Side-chain swaps in an antibody Fv against ribosomal protein uS8

The target was small ribosomal subunit protein uS8 from the Parcubacteria group: MDPIADMIVRIKNASDSKKKSVVFPHSKLKLTIADVLMKEGFIKSFSKKGKKLIKFIEVELIHTDGVPRIHGVERVSKSSKRIYQKSKDIRKVKSGMGALVLSTPKGIMTDKQARIENVGGEALFKVW

The starting Fv, with each chain numbered sequentially, was: VH: QVQLQESGPGLVKPSETLSLTCTVSGFPVYLLTVHWVRQAPGKGLEWLGVIDKFEKITYNTPFTSRLTISVDTSKNQFSLKLSSVTAADTAVYYCAREWDNSLAHWGQGTLVTVSS VL: EIVLTQSPDFQSVTPKEKVTITCRASQSVDDDLHWYQQKPDQSPKLLIKHASELQSGIPSRFSGSGSGTDFTLTINSLEAEDAATYYCQQSDSERWTFGQGTKLEIK

A model of the two together, with the target as the first chain:
Amino acid sequence: MDPIADMIVRIKNASDSKKKSVVFPHSKLKLTIADVLMKEGFIKSFSKKGKKLIKFIEVELIHTDGVPRIHGVERVSKSSKRIYQKSKDIRKVKSGMGALVLSTPKGIMTDKQARIENVGGEALFKVW
Amino acid sequence: QVQLQESGPGLVKPSETLSLTCTVSGFPVYLLTVHWVRQAPGKGLEWLGVIDKFEKITYNTPFTSRLTISVDTSKNQFSLKLSSVTAADTAVYYCAREWDNSLAHWGQGTLVTVSS
Amino acid sequence: EIVLTQSPDFQSVTPKEKVTITCRASQSVDDDLHWYQQKPDQSPKLLIKHASELQSGIPSRFSGSGSGTDFTLTINSLEAEDAATYYCQQSDSERWTFGQGTKLEIK
């Protein structure tokens, strides 16, 4: 059970089903990832939902003329084997049309930002 | 710069639960993958388990029934509990941060003695 | 479980001599094999990661080699400060393991 894999699969499945939004359990890491996805144009918005001790994240999805913005997701780093990449080894995803999301010493960021910041990190997942 | 410091009770009676914390400074724990390793006096290093930044936990097989690893993001701490302890659980306990599939940052360790 | 077997368990050595420590894995770990040094009453210190990558601040007399199942840590000209216990560790499987350790003493 990989919570980030669950998050990205839920987002992908909801996008494929043309749903307006998707909800999943809250965590600080997931909230940070949602912010990165929004800033990169993969999701429309996100918000925290729920009460006191039980919180969720609701993500609003993007469709244009019935076509989802998110075409695919791919886990890279897994709990069974974590994948780290140096700044110089980070490659573009789908010729720049996608993104690799990384956990770096400077926070969660995309492949583009990681190259600008000259940092490497744990390669979490790809989205396109 | 990431710093880790273990703290614990020092002495624990047999059959009770050993509880340790690993306090992290300089970096938020939800961005870390942390391992627990112990070393009995005069013995080698024994890997206990890992909690990754997704809060997925993997335990070393002999410990799956007795060991609980957790994280508290609000306190910026990791925790380890080992139940039903015996003298064989006397050891120095370490927390260590994973980077690039290895352990470059270790806490100083805390000795826990199991004795009546 | 991937078992790491180090050789020798113990070695008494003379300063300036070359020291070789081996680590054999029970199955291939590719290059996911790392070496640590531990001095008495200290935490382990990472020397070499991924079989051969020397860590910053570690003297160049240390080197590592190997892949698959057979790995070697070499100290080309032993210094007195190198008296310590050395461990190999694999990260190829979900469950990590350490070798049993090799203790070096200075004559």

Every structure described here, and every gain, loss or tie in binding, was computed rather than measured.

The first mutant was VH Y30L + VL D92E. VH Tyr30 lay against target Lys28 and Leu29, and VL Asp92 formed a salt bridge with target Lys81. The prediction was a regression from the starting design, which remained the template. Glu92 kept the bridge, while Leu30 hardly reached either helix residue. The shorter reach of leucine may have been responsible, but the swaps were not separated.

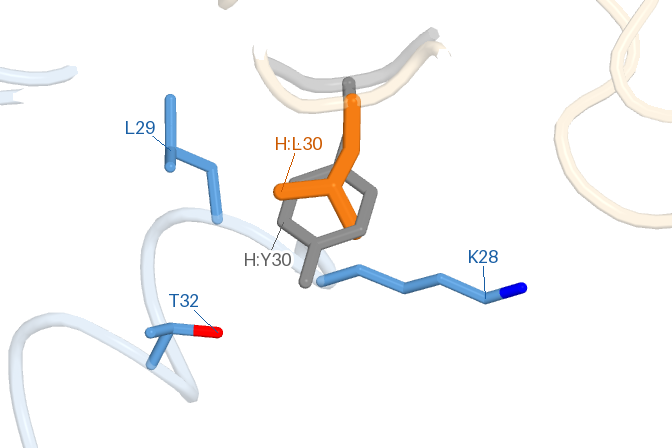
VH Y30L by target Lys28, Leu29 and Thr32, with the old side chain gray, the new one orange and target residues blue. Each close-up shows one of several predicted models, with close polar atoms joined by dashes; the description keeps to bonds found in a majority of the models.

VL E53R replaced a glutamate that paired with target Lys86. Predicted binding strength was far lower than for the template. The complex could not be modelled reliably, but an arginine facing a lysine would plausibly turn attraction into repulsion.

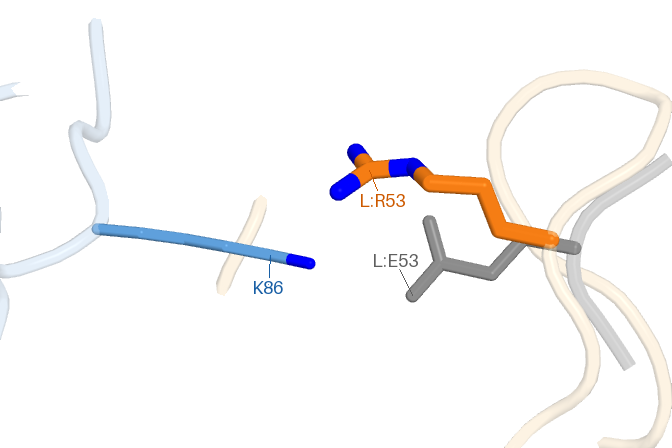
VL E53R beside target Lys86.

In VH K56R + D100A, the original lysine rested on target Ser79, and the aspartate grazed target Tyr84. Binding was predicted to get neither stronger nor weaker, and neither swap was kept. Arg56 touched target Asp2 as well as Ser79, while Ala100 stayed at the fringe of Tyr84. Both swaps appeared tolerated, although opposing effects could have cancelled.

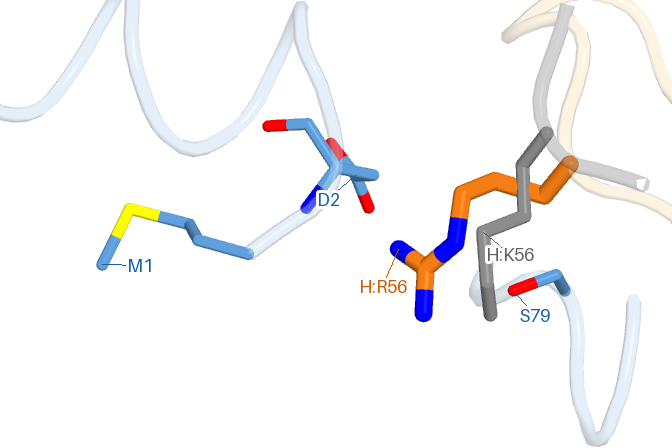
VH K56R with target Met1, Asp2 and Ser79.

VH K56L exchanged the same lysine, next to target Ser79, for a hydrophobic residue. The computed result was a large step back from the template. No dependable binding arrangement emerged, so contacts could not explain why leucine fared poorly in this setting.

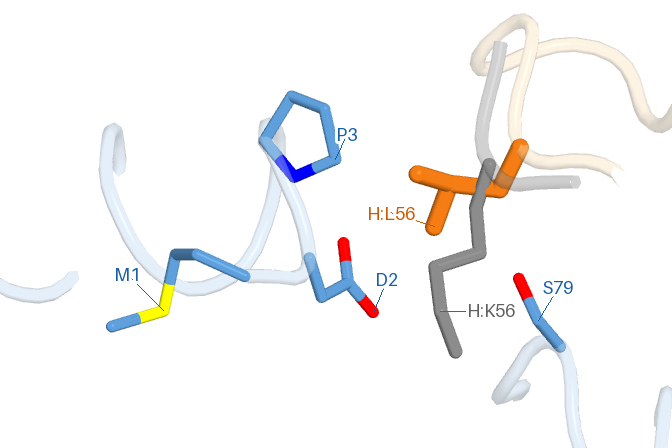
VH K56L with target Met1, Asp2, Pro3 and Ser79.

VL W96Q removed a tryptophan that made only glancing contact with target Arg82. Modelled affinity fell far below that of the template, and the position of the Fv on the target became uncertain. This part of CDR-L3 often packs against VH, so the ring may have supported the neighboring binding loops.

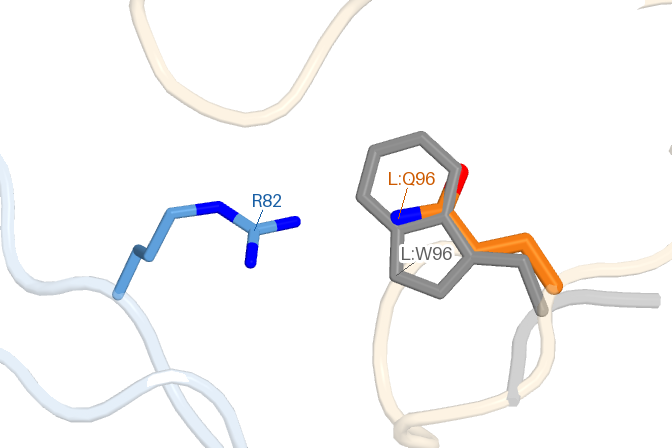
VL W96Q near target Arg82.

VH L31I substituted an isomer for the leucine that sat against target Ile108. Binding was predicted to get much weaker. There was no trustworthy model of the new contacts. Isoleucine is similarly hydrophobic but branches closer to the backbone, which suggested that shape mattered here.

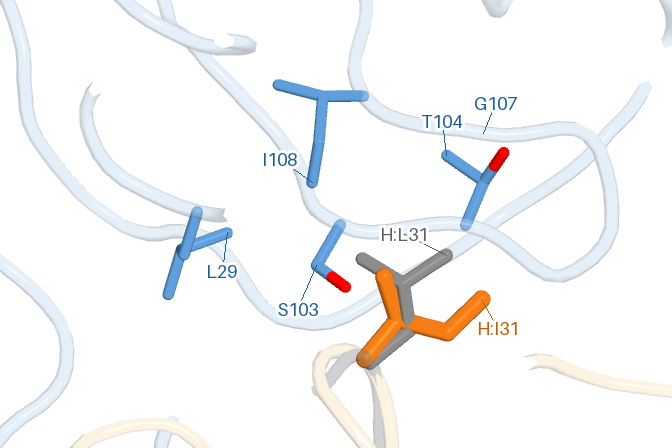
VH L31I among target Leu29, Ser103, Thr104, Gly107 and Ile108.

VH N101K altered an asparagine that hydrogen-bonded to the backbone of target Arg82 and leaned on target Tyr84. Against the template, it was predicted to be a severe regression, with no well-defined complex. Lysine was probably too long to reproduce a hydrogen bond made by a short amide, and it brought positive charge close to Arg82.

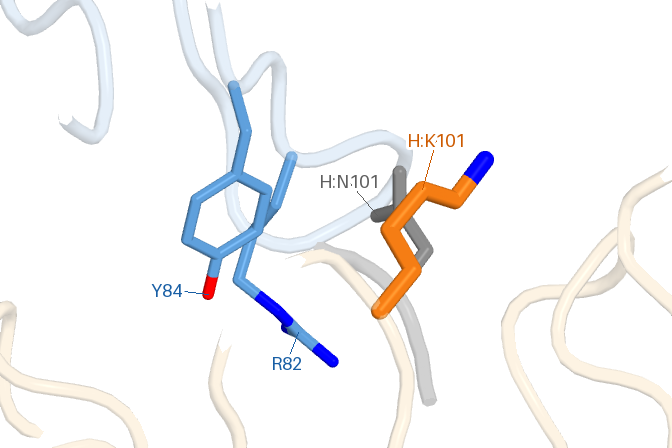
VH N101K with target Arg82 and Tyr84.

VH D100L changed the aspartate at the edge of target Tyr84. Computed binding strength was far lower than for the template, and the Fv could not be placed with confidence. Because alanine had been tolerated here alongside VH K56R, the hydrophobic bulk of leucine seemed a likelier cause than the lost charge.

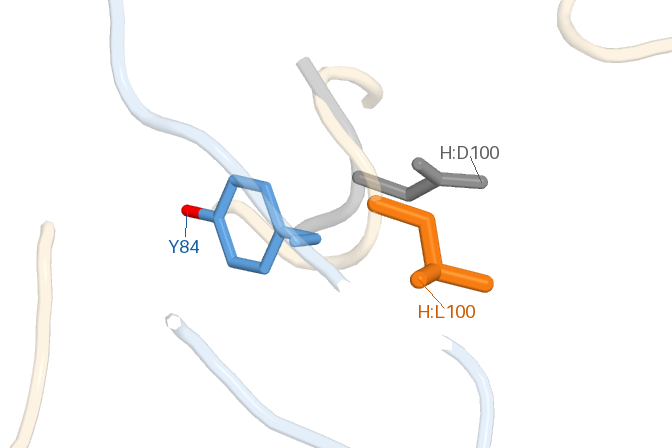
VH D100L beside target Tyr84.

VL D92K reversed the charge of the aspartate that bridged to target Lys81. Binding was predicted to get stronger, and this mutant became the template. Lys92 only brushed Lys81, and the salt bridge was gone. The contacts did not explain the gain, though they implied that this bridge was dispensable.

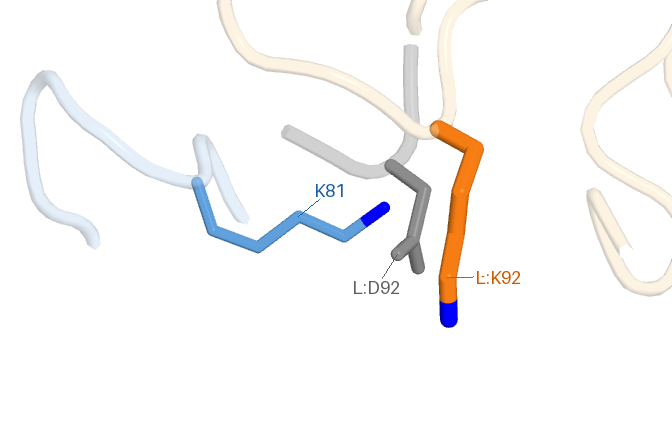
VL D92K beside target Lys81.

VH F54R + K56L changed two positions in CDR-H2. In the template, Phe54 contacted target Ile4, Leu29, Arg75 and Leu124, and Lys56 met target Ser79. The prediction was an improvement, and both swaps were carried forward. Arg54 formed salt bridges with target Asp2 and Glu122, hydrogen-bonded to the backbone and side chain of target Ser77, and lay along target Pro3, Ile4 and Lys78. Leu56 covered target Met1, Asp2 and Ser79, and VH Asp52 gained packing against Ser79. Arginine apparently reached polar partners that a phenyl ring could not satisfy, but it was never tried alone. Since K56L had been strongly unfavorable in the starting design, its effect seemed to depend on the surrounding sequence.

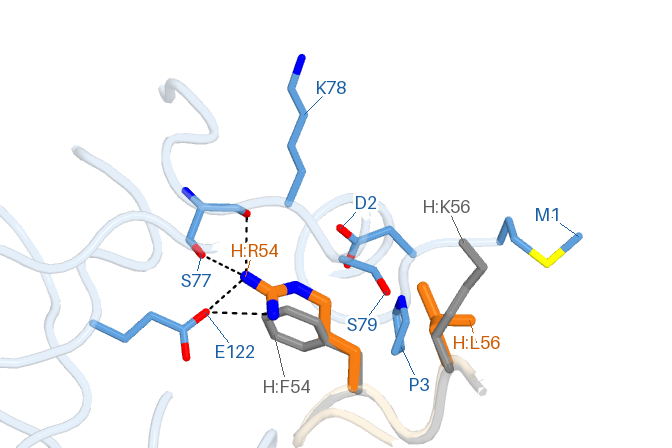
VH F54R + K56L with target Met1, Asp2, Pro3, Ser77, Lys78, Ser79 and Glu122.

VL E53N put a neutral amide in place of the glutamate paired with target Lys86. Predicted affinity was about level with the template, which kept its glutamate. Asn53 lost the bridge and scarcely contacted Lys86. The earlier setback with arginine therefore probably reflected its positive charge or size more than the missing bridge.

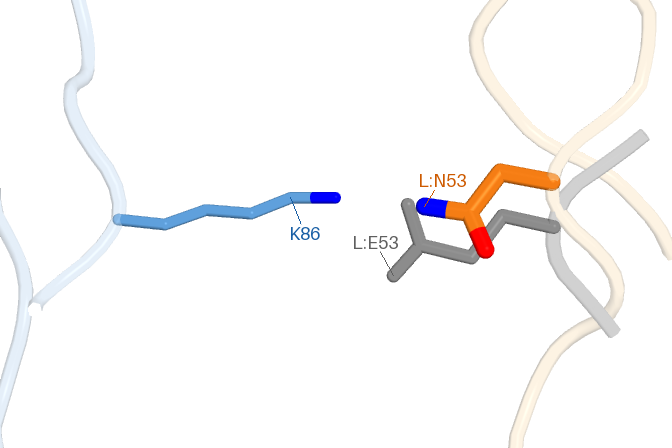
VL E53N beside target Lys86.

VH K53L replaced a lysine that touched target Leu29 and Ser103 and formed a salt bridge with target Glu122. The expected effect was stronger binding, and the swap joined the template. Leu53 retained only the Leu29 contact. Elsewhere, VH Tyr30 gained a hydrogen bond to target Thr32, while a backbone hydrogen bond between VL Ser91 and target Lys81 disappeared. With VH Arg54 already engaging Glu122, a second positive charge may have been redundant, leaving leucine the better neighbor for hydrophobic Leu29.

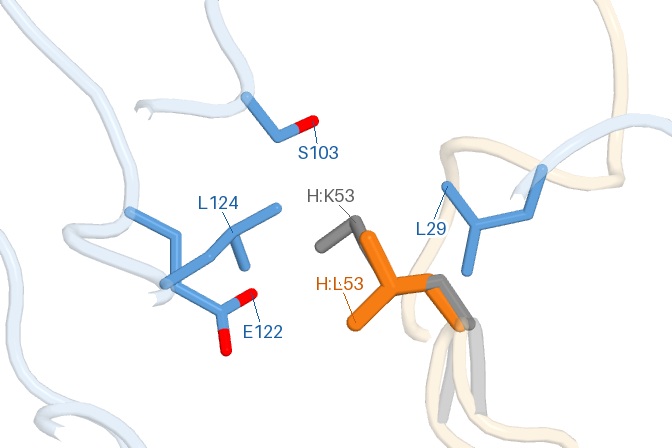
VH K53L with target Leu29, Ser103, Glu122 and Leu124.

VH D52L changed an aspartate that both pressed against and hydrogen-bonded to target Ser79. It was computed to be a large regression from the template. Leu52 touched target Ser79 and Arg82 but could not make the hydrogen bond. VH Thr33 lost contact with Arg82, and VH Arg54 lost its bridge to target Asp2 and its bond to the backbone of target Ser77. The small polar aspartate had probably helped hold these neighbors in place.

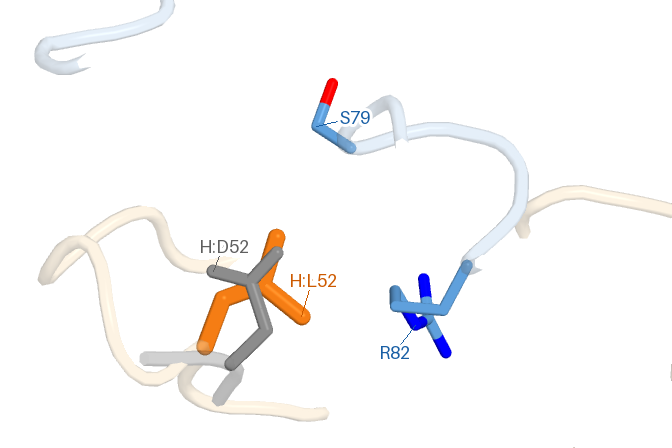
VH D52L with target Ser79 and Arg82.

VH T33E introduced an acid where threonine had rested against target Arg82. Modelled binding strength was far lower than for the template, and no reliable complex was obtained. Although glutamate can pair with arginine, it may have been too long for this space or been repelled by VH Glu98 and target Glu122.

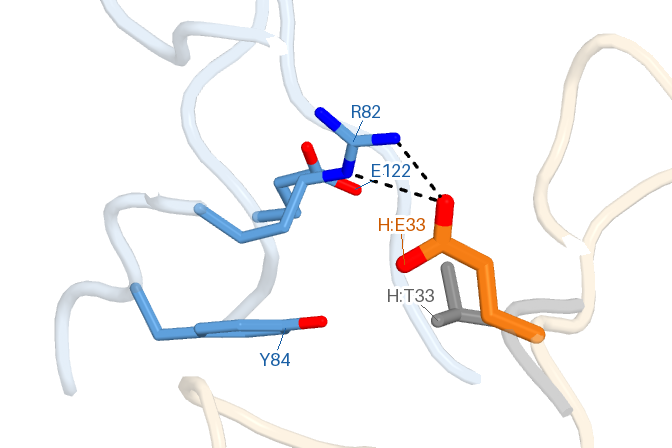
VH T33E with target Arg82, Tyr84 and Glu122.

The best design overall carried VH K53L + F54R + K56L and VL D92K. It was predicted to bind far better than the starting Fv, with a confidently modelled interface. Its sequence was: VH: QVQLQESGPGLVKPSETLSLTCTVSGFPVYLLTVHWVRQAPGKGLEWLGVIDLRELITYNTPFTSRLTISVDTSKNQFSLKLSSVTAADTAVYYCAREWDNSLAHWGQGTLVTVSS VL: EIVLTQSPDFQSVTPKEKVTITCRASQSVDDDLHWYQQKPDQSPKLLIKHASELQSGIPSRFSGSGSGTDFTLTINSLEAEDAATYYCQQSKSERWTFGQGTKLEIK

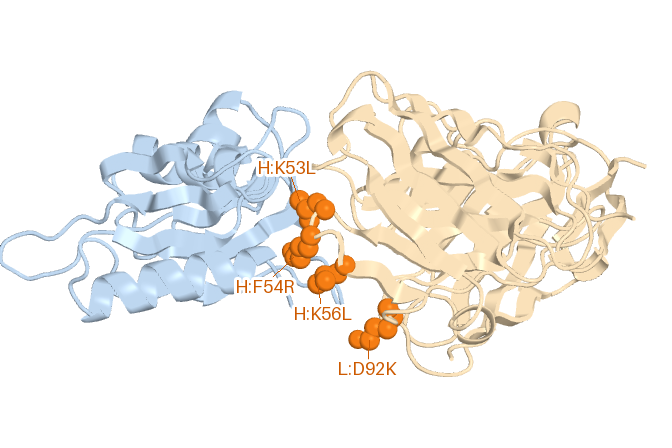
The final complex, with the target pale blue, the Fv pale orange and the side chains that differ from the start as orange spheres.

Taken together, the predictions favored an interface carried mainly by VH. In CDR-H2, they preferred a small hydrogen-bonding Asp52 at target Ser79, a hydrophobic Leu53 on target Leu29, and Arg54 reaching target Asp2, Ser77 and Glu122, with Leu56 favored only in its company. In CDR-H1, they supported keeping Leu31 on target Ile108, a compact Thr33 on target Arg82, and probably the aromatic Tyr30 against the helix. In CDR-H3, the short amide of Asn101 suited the backbone of target Arg82. VH Glu98 also engaged target Arg82 and Tyr84, and the rings of VH Phe27 and Trp99 met target Pro105, though these positions were never varied.

In VL, the predictions favored a large aromatic Trp96, lysine over aspartate at position 92, and an acidic or neutral polar residue at position 53. They argued against positive charge at VL 53 or VH 101, leucine at VH 52 or 100, isoleucine at VH 31 and glutamate at VH 33. Several salt bridges could be given up at no predicted cost, whereas some residues that hardly met the target were very sensitive to what replaced them.